User: How can an antibody grip a patch that mixes acidic and basic side chains with only a little hydrophobic surface? The target is a cyanobacterial KilA N-terminal/APSES-type HTH DNA-binding domain-containing protein, and the binder is an Fv.

Target: MDLDIPLHLILAAMSDEGGMFKKTSAADFCARWTLDKKGVAIDQRGYREASKALLSELTGYQTTSTNIWLSDRERTPELVEKYLTLVDLVWMAEKLKEKAVDDSAKDM

Starting binder: VH: EVQLEESGPELVKPGASVKISCKASGYTFTDYDINWLRQKPGQGLEWIGWVYRGNTSINEKFKDKATLTADTSSSIVYMHLSSLTSDDNAVYFCTRGESIRAFDYWGEGTLLTVSS VL: DILMTQTPLSLPVSLGDQASISCRSSQSLFLVKDIYLLEWYLQKPGQSPTLLIYKATSRASGVPDRFSGSGSGTDFTLKISRVEAEDLGVYYCFQSVDPPYTFGAGTKLEVK

Co-folded model of the target and the binder:
Amino acid sequence: MDLDIPLHLILAAMSDEGGMFKKTSAADFCARWTLDKKGVAIDQRGYREASKALLSELTGYQTTSTNIWLSDRERTPELVEKYLTLVDLVWMAEKLKEKAVDDSAKDM
Amino acid sequence: EVQLEESGPELVKPGASVKISCKASGYTFTDYDINWLRQKPGQGLEWIGWVYRGNTSINEKFKDKATLTADTSSSIVYMHLSSLTSDDNAVYFCTRGESIRAFDYWGEGTLLTVSS
Amino acid sequence: DILMTQTPLSLPVSLGDQASISCRSSQSLFLVKDIYLLEWYLQKPGQSPTLLIYKATSRASGVPDRFSGSGSGTDFTLKISRVEAEDLGVYYCFQSVDPPYTFGAGTKLEVK
């Protein structure tokens, strides 16, 4: 984990919910990240397989479990959703840092 | 003017192999997948597999029966069916599709008859 | 594998009647947000199937508005508001959310 995540971004994400993060579903998580991490868009063949693999790599569960999470949020363990929510925050923070660096380069 | 041209009807002996073709025209071949489906006489439809940009996926039920290949330069997809029996009697369709836009264009079907 | 159960298997109608066909899946067909990968196809006698509905509710190009799809989760319905002779044939539901992709057994729409 990159410990250089801006505290400012973490505090902004927490403040609107009274210090609680809005939990992501596995399906919503993959909709945000499978293209970036696996190169497969949601409307391409192989999206489900790529999404199952991404979740398996992150959580250590087999693709039979990650397939269930993608199809049925109620059968997704709460701990998995909390974990994915933290990964989501970290990856969003990394993208915001990349945008800030790119905007600074453009200003030069 | 999207068209999928399948090869013509096949009459074969048990134990033989056959290679069915699907020629795509009227669109950019590599932008869409091509799927193969089977329909036995008087029965419903079964998905066999897809080909997309050099990748394939095969329904486990057909892994020892069917092999899918493509020639991108000619925009032709092939399905090779091996060790044919009367259980393989069917019409075989090719279709164009994307994961959320479904099978929007279909070939006319290839009738395969395995006779004793 | 996702099992797709269609009811009824045979649906006799008089022309001009409303028709309703049910499709139930053994697992949710949910992809993301409000998108379900459920499709309806019509196969007329001696012809290839044609796409009617995709994403559970979206009509394909050229499909009359008397066809409508609805449903979510595991329960989906195709409705035909006024059946015409050209609508006769076998209707199939289909899921493409998780391989192997699977069809229902079909519903034959026929004249009483």

Model: Buried charges need partners to make up for the water they lose, and nonpolar surfaces need a close fit. All structures and binding effects here come from a prediction model, not from experiments. Numbering runs sequentially along each chain, not by an antibody scheme. H: and L: mark the binder's heavy and light chains, and unprefixed residues are the target's. Each round is compared with the working design, the best so far.

User: Do L to F at position L:31 and V to Y at position L:32 make the binder bind better?

Model: Yes, predicted binding rises greatly, and both enter the working design. In CDR-L1, L:F31 lies against I42 and Y47, as the leucine did. The valine reached only I42, whereas L:Y32 also covers D28 and A31 on a helix. Larger rings probably bury more surface, though this round cannot divide the credit.

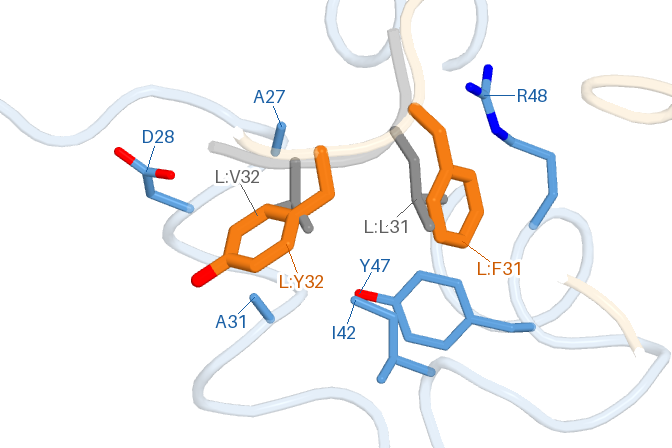
L to F at L:31 and V to Y at L:32 near D28, A31, I42 and Y47, with old side chains gray, new ones orange and target residues blue. Dashes in these pictures mark polar contacts in a single prediction; the text counts only contacts that most of the models share.

User: Do V to Y at position L:97 and D to R at position L:98 reduce affinity?

Model: Yes, predicted affinity falls sharply. In CDR-L3, L:V97 only grazes R48, but L:D98 forms a salt bridge with K52 and a hydrogen bond with N67. The variant docks differently, with L:Y97 and L:R98 bonding to the backbone of K37 and D36, respectively. Charge reversal beside K52 is a plausible cause, but the tyrosine may contribute.

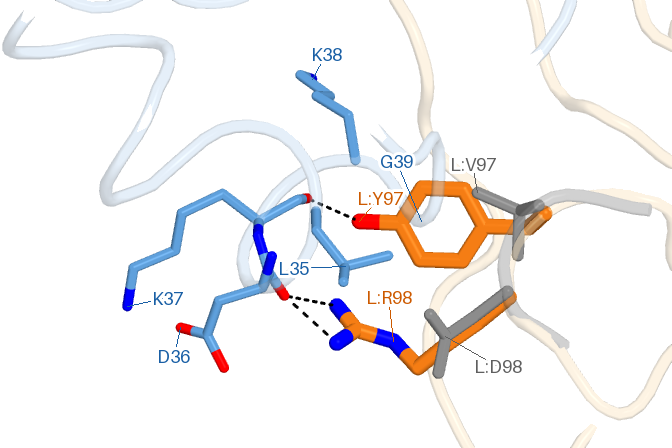
V to Y at L:97 and D to R at L:98 near D36 and K37, with the old binder laid onto the new pose.

User: Should S to D at position L:28 keep, gain or lose binding?

Model: It is expected to lose a great deal. The CDR-L1 serine hydrogen-bonds to the backbone of S71. Aspartate still contacts S71 but brings a negative charge close to D72, so repulsion is the likely problem.

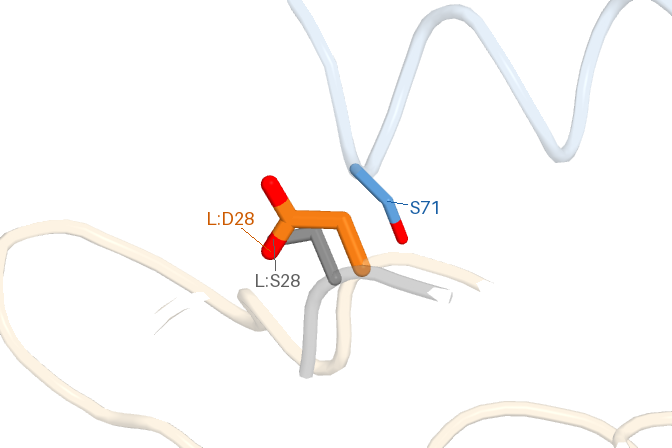
S to D at L:28, beside S71.

User: Does F to M at position L:31 leave affinity intact?

Model: No, computed affinity drops steeply. Methionine keeps the contact with I42 but loses Y47, suggesting that a flexible chain cannot span both as the ring does.

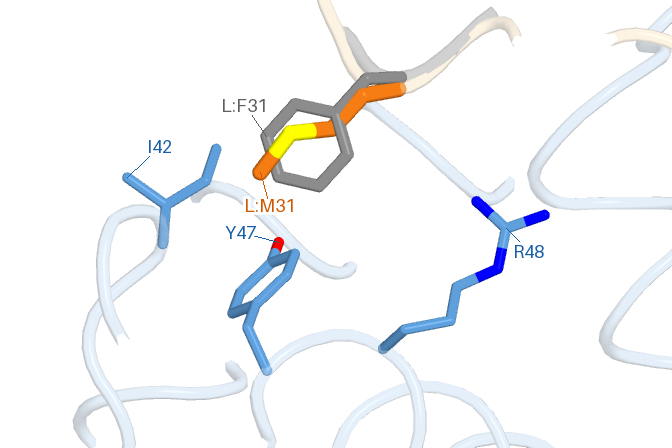
F to M at L:31, with I42 and Y47.

User: Is the interaction likely to be reinforced by S to Q at position H:57 with D to K at position L:98?

Model: No, it is predicted to be badly undermined, and no reliable docking emerges. H:S57 in CDR-H2 only skims E49, while L:D98 pairs with K52. A positive charge there is again suspect, but again it is not tested alone.

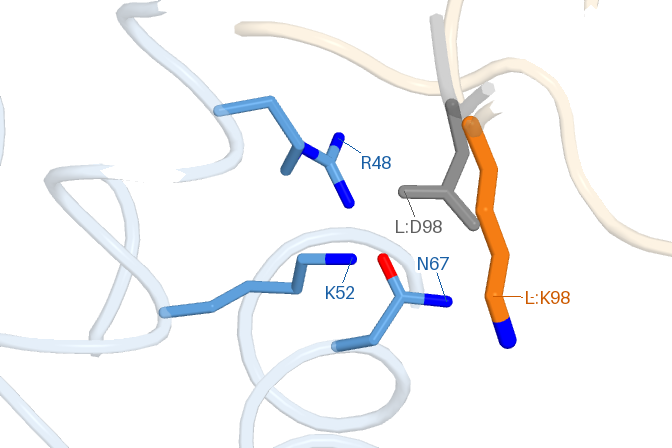
D to K at L:98 near R48, K52 and N67, with the variant laid onto the earlier pose.

User: Is the variant with E to I at position H:98 predicted to be the better binder?

Model: No, it is predicted to be comparable, so glutamate stays. This CDR-H3 residue sits near the like-charged D43 and makes a backbone hydrogen bond to R45. Isoleucine hardly reaches either, so relieved repulsion may offset the lost bond.

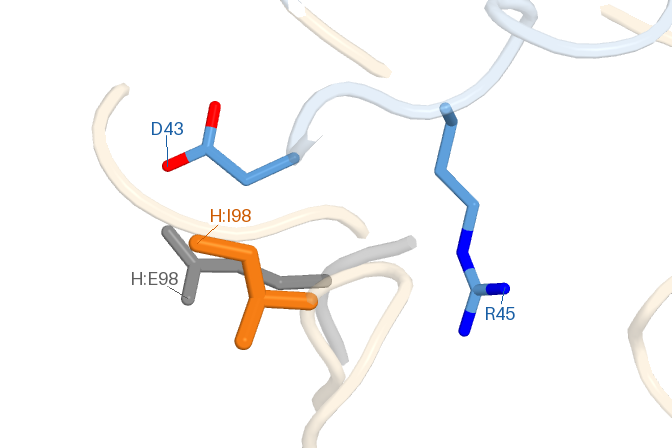
E to I at H:98, with D43 and R45.

User: Does S to N at position L:96 improve binding?

Model: Yes, modelled binding goes up, and the edit is carried forward. The CDR-L3 serine scarcely reaches R45, while the longer asparagine hydrogen-bonds to it, a natural pairing of amide and arginine. L:D98 also gains a salt bridge with R48, although L:F30 loses its backbone bond to that residue.

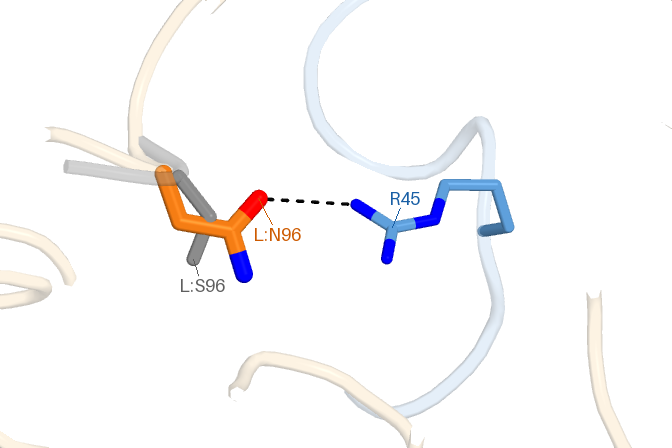
S to N at L:96, beside R45.

User: Does F to M at position L:30 reduce affinity?

Model: No, predicted affinity stays about level, and phenylalanine remains. Both rest on S71, and the methionine variant adds a backbone bond there. L:Y32 gains contacts with A27 and D28 while others go, including the bridge to R48, so the changes may cancel.

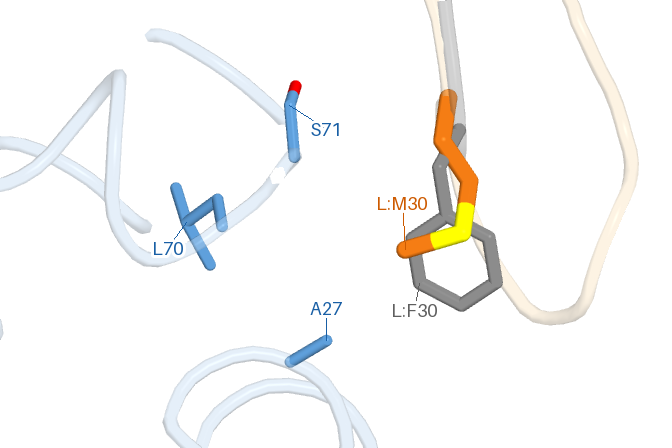
F to M at L:30, with A27, L70 and S71.

User: What is expected of D to Q at position H:33?

Model: A large predicted loss of binding. This CDR-H1 aspartate forms a salt bridge with R45. Glutamine still touches the arginine but cannot balance its charge, which probably explains the drop. Contacts with D43 and R48 also go elsewhere.

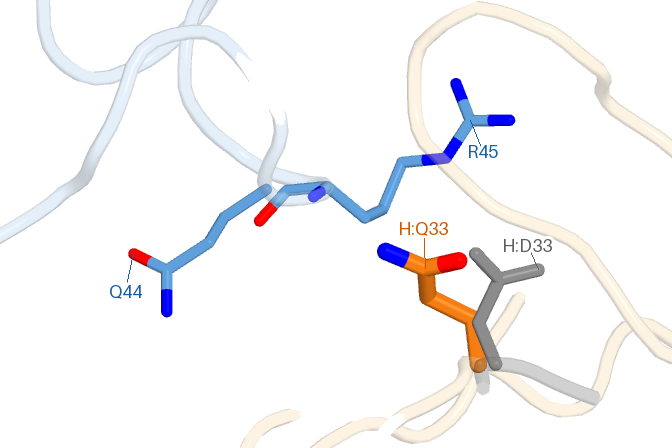
D to Q at H:33, with Q44 and R45.

User: Does D to F at position H:33 leave affinity intact?

Model: No, predicted affinity plunges, and the model finds no convincing placement. A ring can stack on arginine, but both replacements suggest that R45 needs the aspartate's charge here.

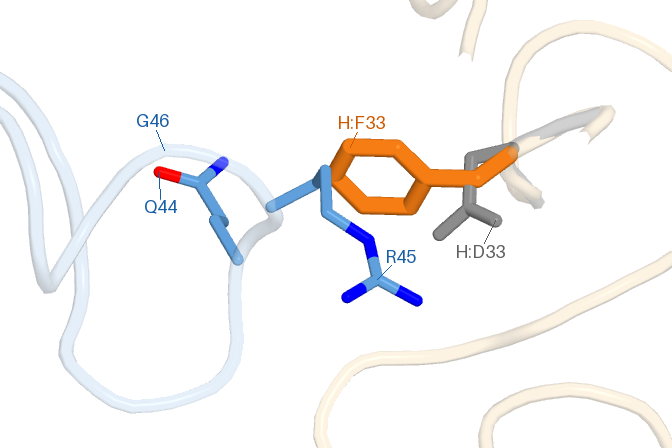
D to F at H:33 near Q44, R45 and G46, with the variant laid onto the earlier pose.

User: Is S to G at position H:99 likely to reinforce the interaction?

Model: Yes, it is predicted to be stronger, and glycine joins the working design. The CDR-H3 serine lay against D43, whereas glycine bonds to R45 through its backbone. H:W50 gains contact with G46, H:Y52 hydrogen-bonds to Q44, and L:Y101 settles against R45. Removing the side chain seems to let this target loop seat more closely.

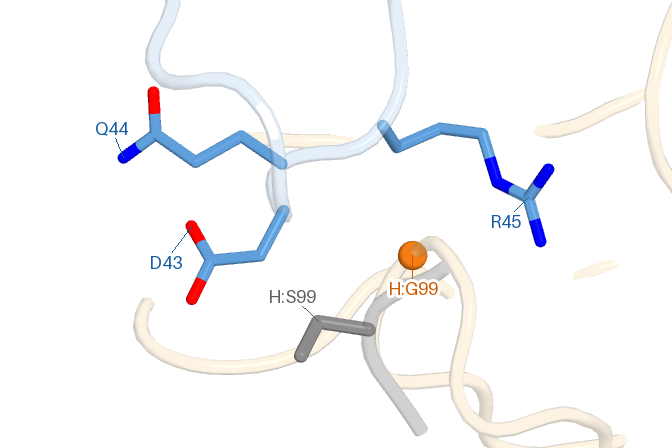
S to G at H:99, with D43, Q44 and R45.

User: Is the variant with F to L at position L:31 the better binder?

Model: No, it is predicted to be worse. This restores the starting leucine while keeping L:Y32, so the phenylalanine appears to earn its own place. Leucine still touches I42 and Y47, but perhaps covers them less fully.

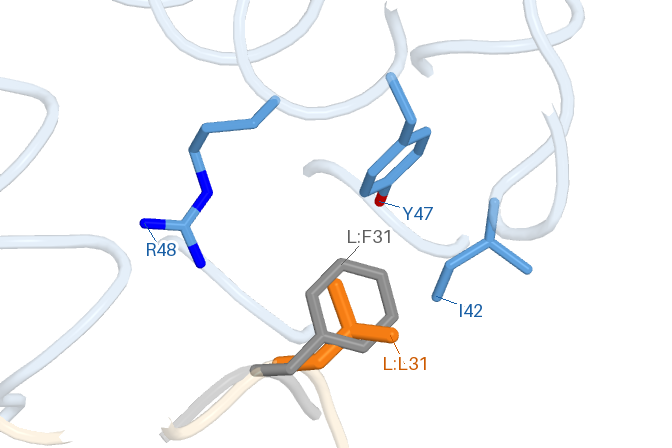
F to L at L:31, with I42 and Y47.

User: Does Y to E at position L:101 improve binding?

Model: No, computed binding weakens. The CDR-L3 tyrosine both lies against R45 and hydrogen-bonds to it. Glutamate makes a salt bridge instead, and H:N35 also bonds to R45, but the recent gains at H:W50, H:Y52 and H:G99 vanish, and L:D98 sits close to E49. With H:D33 already supplying charge, the ring's shape probably matters more than another acid.

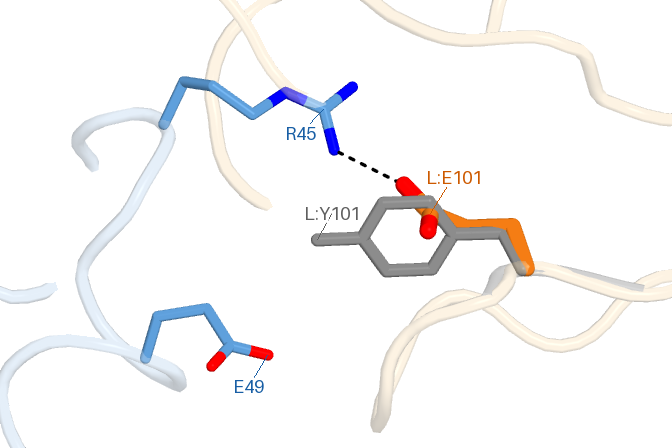
Y to E at L:101, with R45 and E49.

User: Does I to T at position H:100 reduce affinity?

Model: No, predicted affinity is much the same, and isoleucine stays. It leans on D43 from CDR-H3, while threonine only brushes I42 and D43, and L:Y101 loses its packing on R45. A nonpolar contact with an aspartate may simply contribute little.

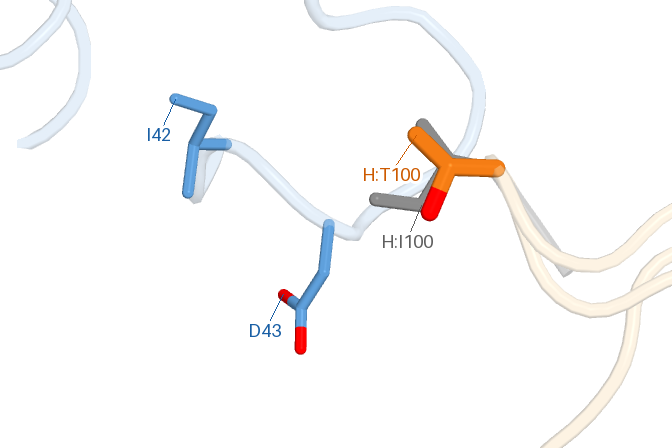
I to T at H:100, with I42 and D43.

User: Should K to Y at position L:33 keep, gain or lose binding?

Model: It is expected to lose heavily, although neither residue touches the target consistently. The bridge to R48 goes, but it also went in the eighth round with no net cost. The contacts do not explain this result, though an effect on the shape of CDR-L1 is possible.

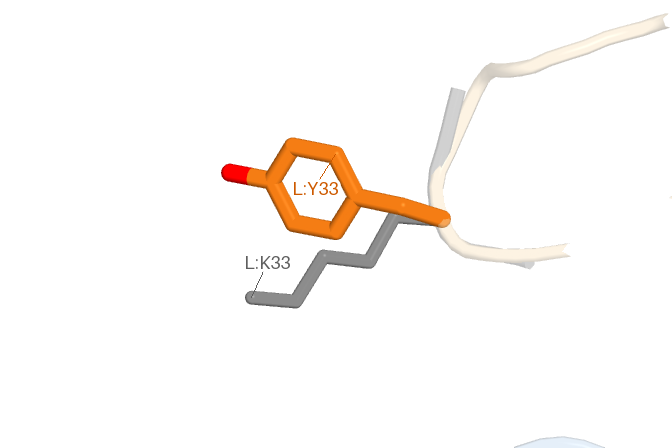
K to Y at L:33, with no target residue close enough to draw.

User: Does F to L at position L:30 leave affinity intact?

Model: Yes, modelled affinity holds, and the working design is unchanged. Leucine still rests on S71, and its backbone bonds to R48 and S71. H:W50 and L:Y32 gain hydrogen bonds, while L:Q27 loses its bond to N67 and L:D98 its bridge to R48. As with methionine, the ring seems dispensable here.

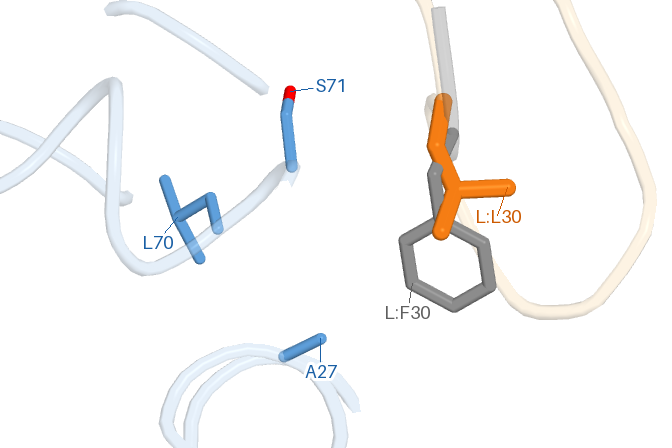
F to L at L:30, with A27, L70 and S71.

User: Are N to S at position L:96 and V to L at position L:97 likely to reinforce the interaction?

Model: No, they are predicted to weaken it. Leucine presses on R48, which valine only grazed, but serine gives up the hydrogen bond to R45. That loss fits the seventh round, although the leucine's own effect is not isolated.

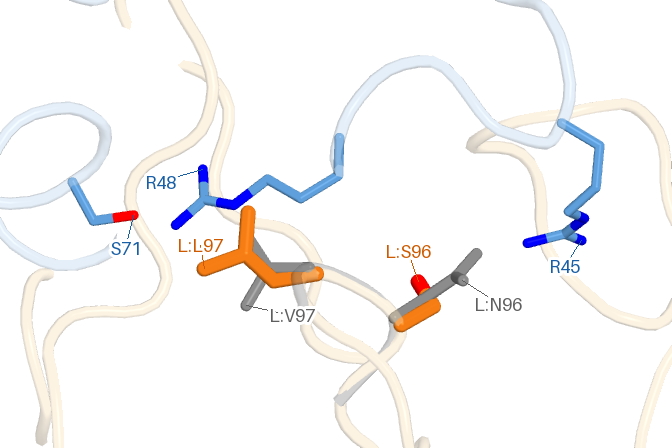
N to S at L:96 and V to L at L:97, with R45, R48 and S71.

User: Which design comes out best overall?

Model: The one from the eleventh round, carrying L:F31, L:Y32, L:N96 and H:G99. It is predicted to bind far better than the start, with moderate confidence in its interface.

Final binder: VH: EVQLEESGPELVKPGASVKISCKASGYTFTDYDINWLRQKPGQGLEWIGWVYRGNTSINEKFKDKATLTADTSSSIVYMHLSSLTSDDNAVYFCTRGEGIRAFDYWGEGTLLTVSS VL: DILMTQTPLSLPVSLGDQASISCRSSQSLFFYKDIYLLEWYLQKPGQSPTLLIYKATSRASGVPDRFSGSGSGTDFTLKISRVEAEDLGVYYCFQNVDPPYTFGAGTKLEVK

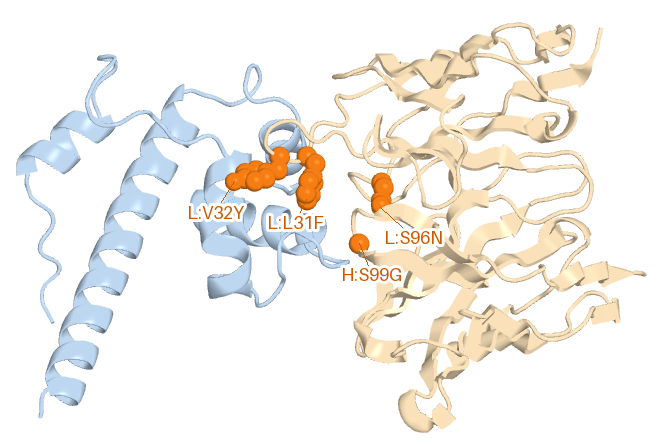
The whole final complex, with the target pale blue, the binder pale orange and side chains that differ from the start as orange spheres.

User: What does this target want from a binder?

Model: The predictions favor enclosing R45 with an acid at H:33, an amide at L:96, tyrosine at L:101 and glycine at H:99, flanked by H:W50 and H:Y52. They favor phenylalanine at L:31 over I42 and Y47, alongside tyrosine at L:32, which reaches D28 and A31. Aspartate at L:98 appears to suit R48, K52 and N67, and serine at L:28 suits the backbone of S71. Positions L:30, H:98 and H:100 tolerate the replacements tried.

The predictions argue against removing the charge at H:33, adding an acid at L:28 or L:101, swapping the L:31 ring for leucine or methionine, and placing tyrosine at L:33. A positive charge at L:98 also looks unfavorable, though it appears only alongside other edits.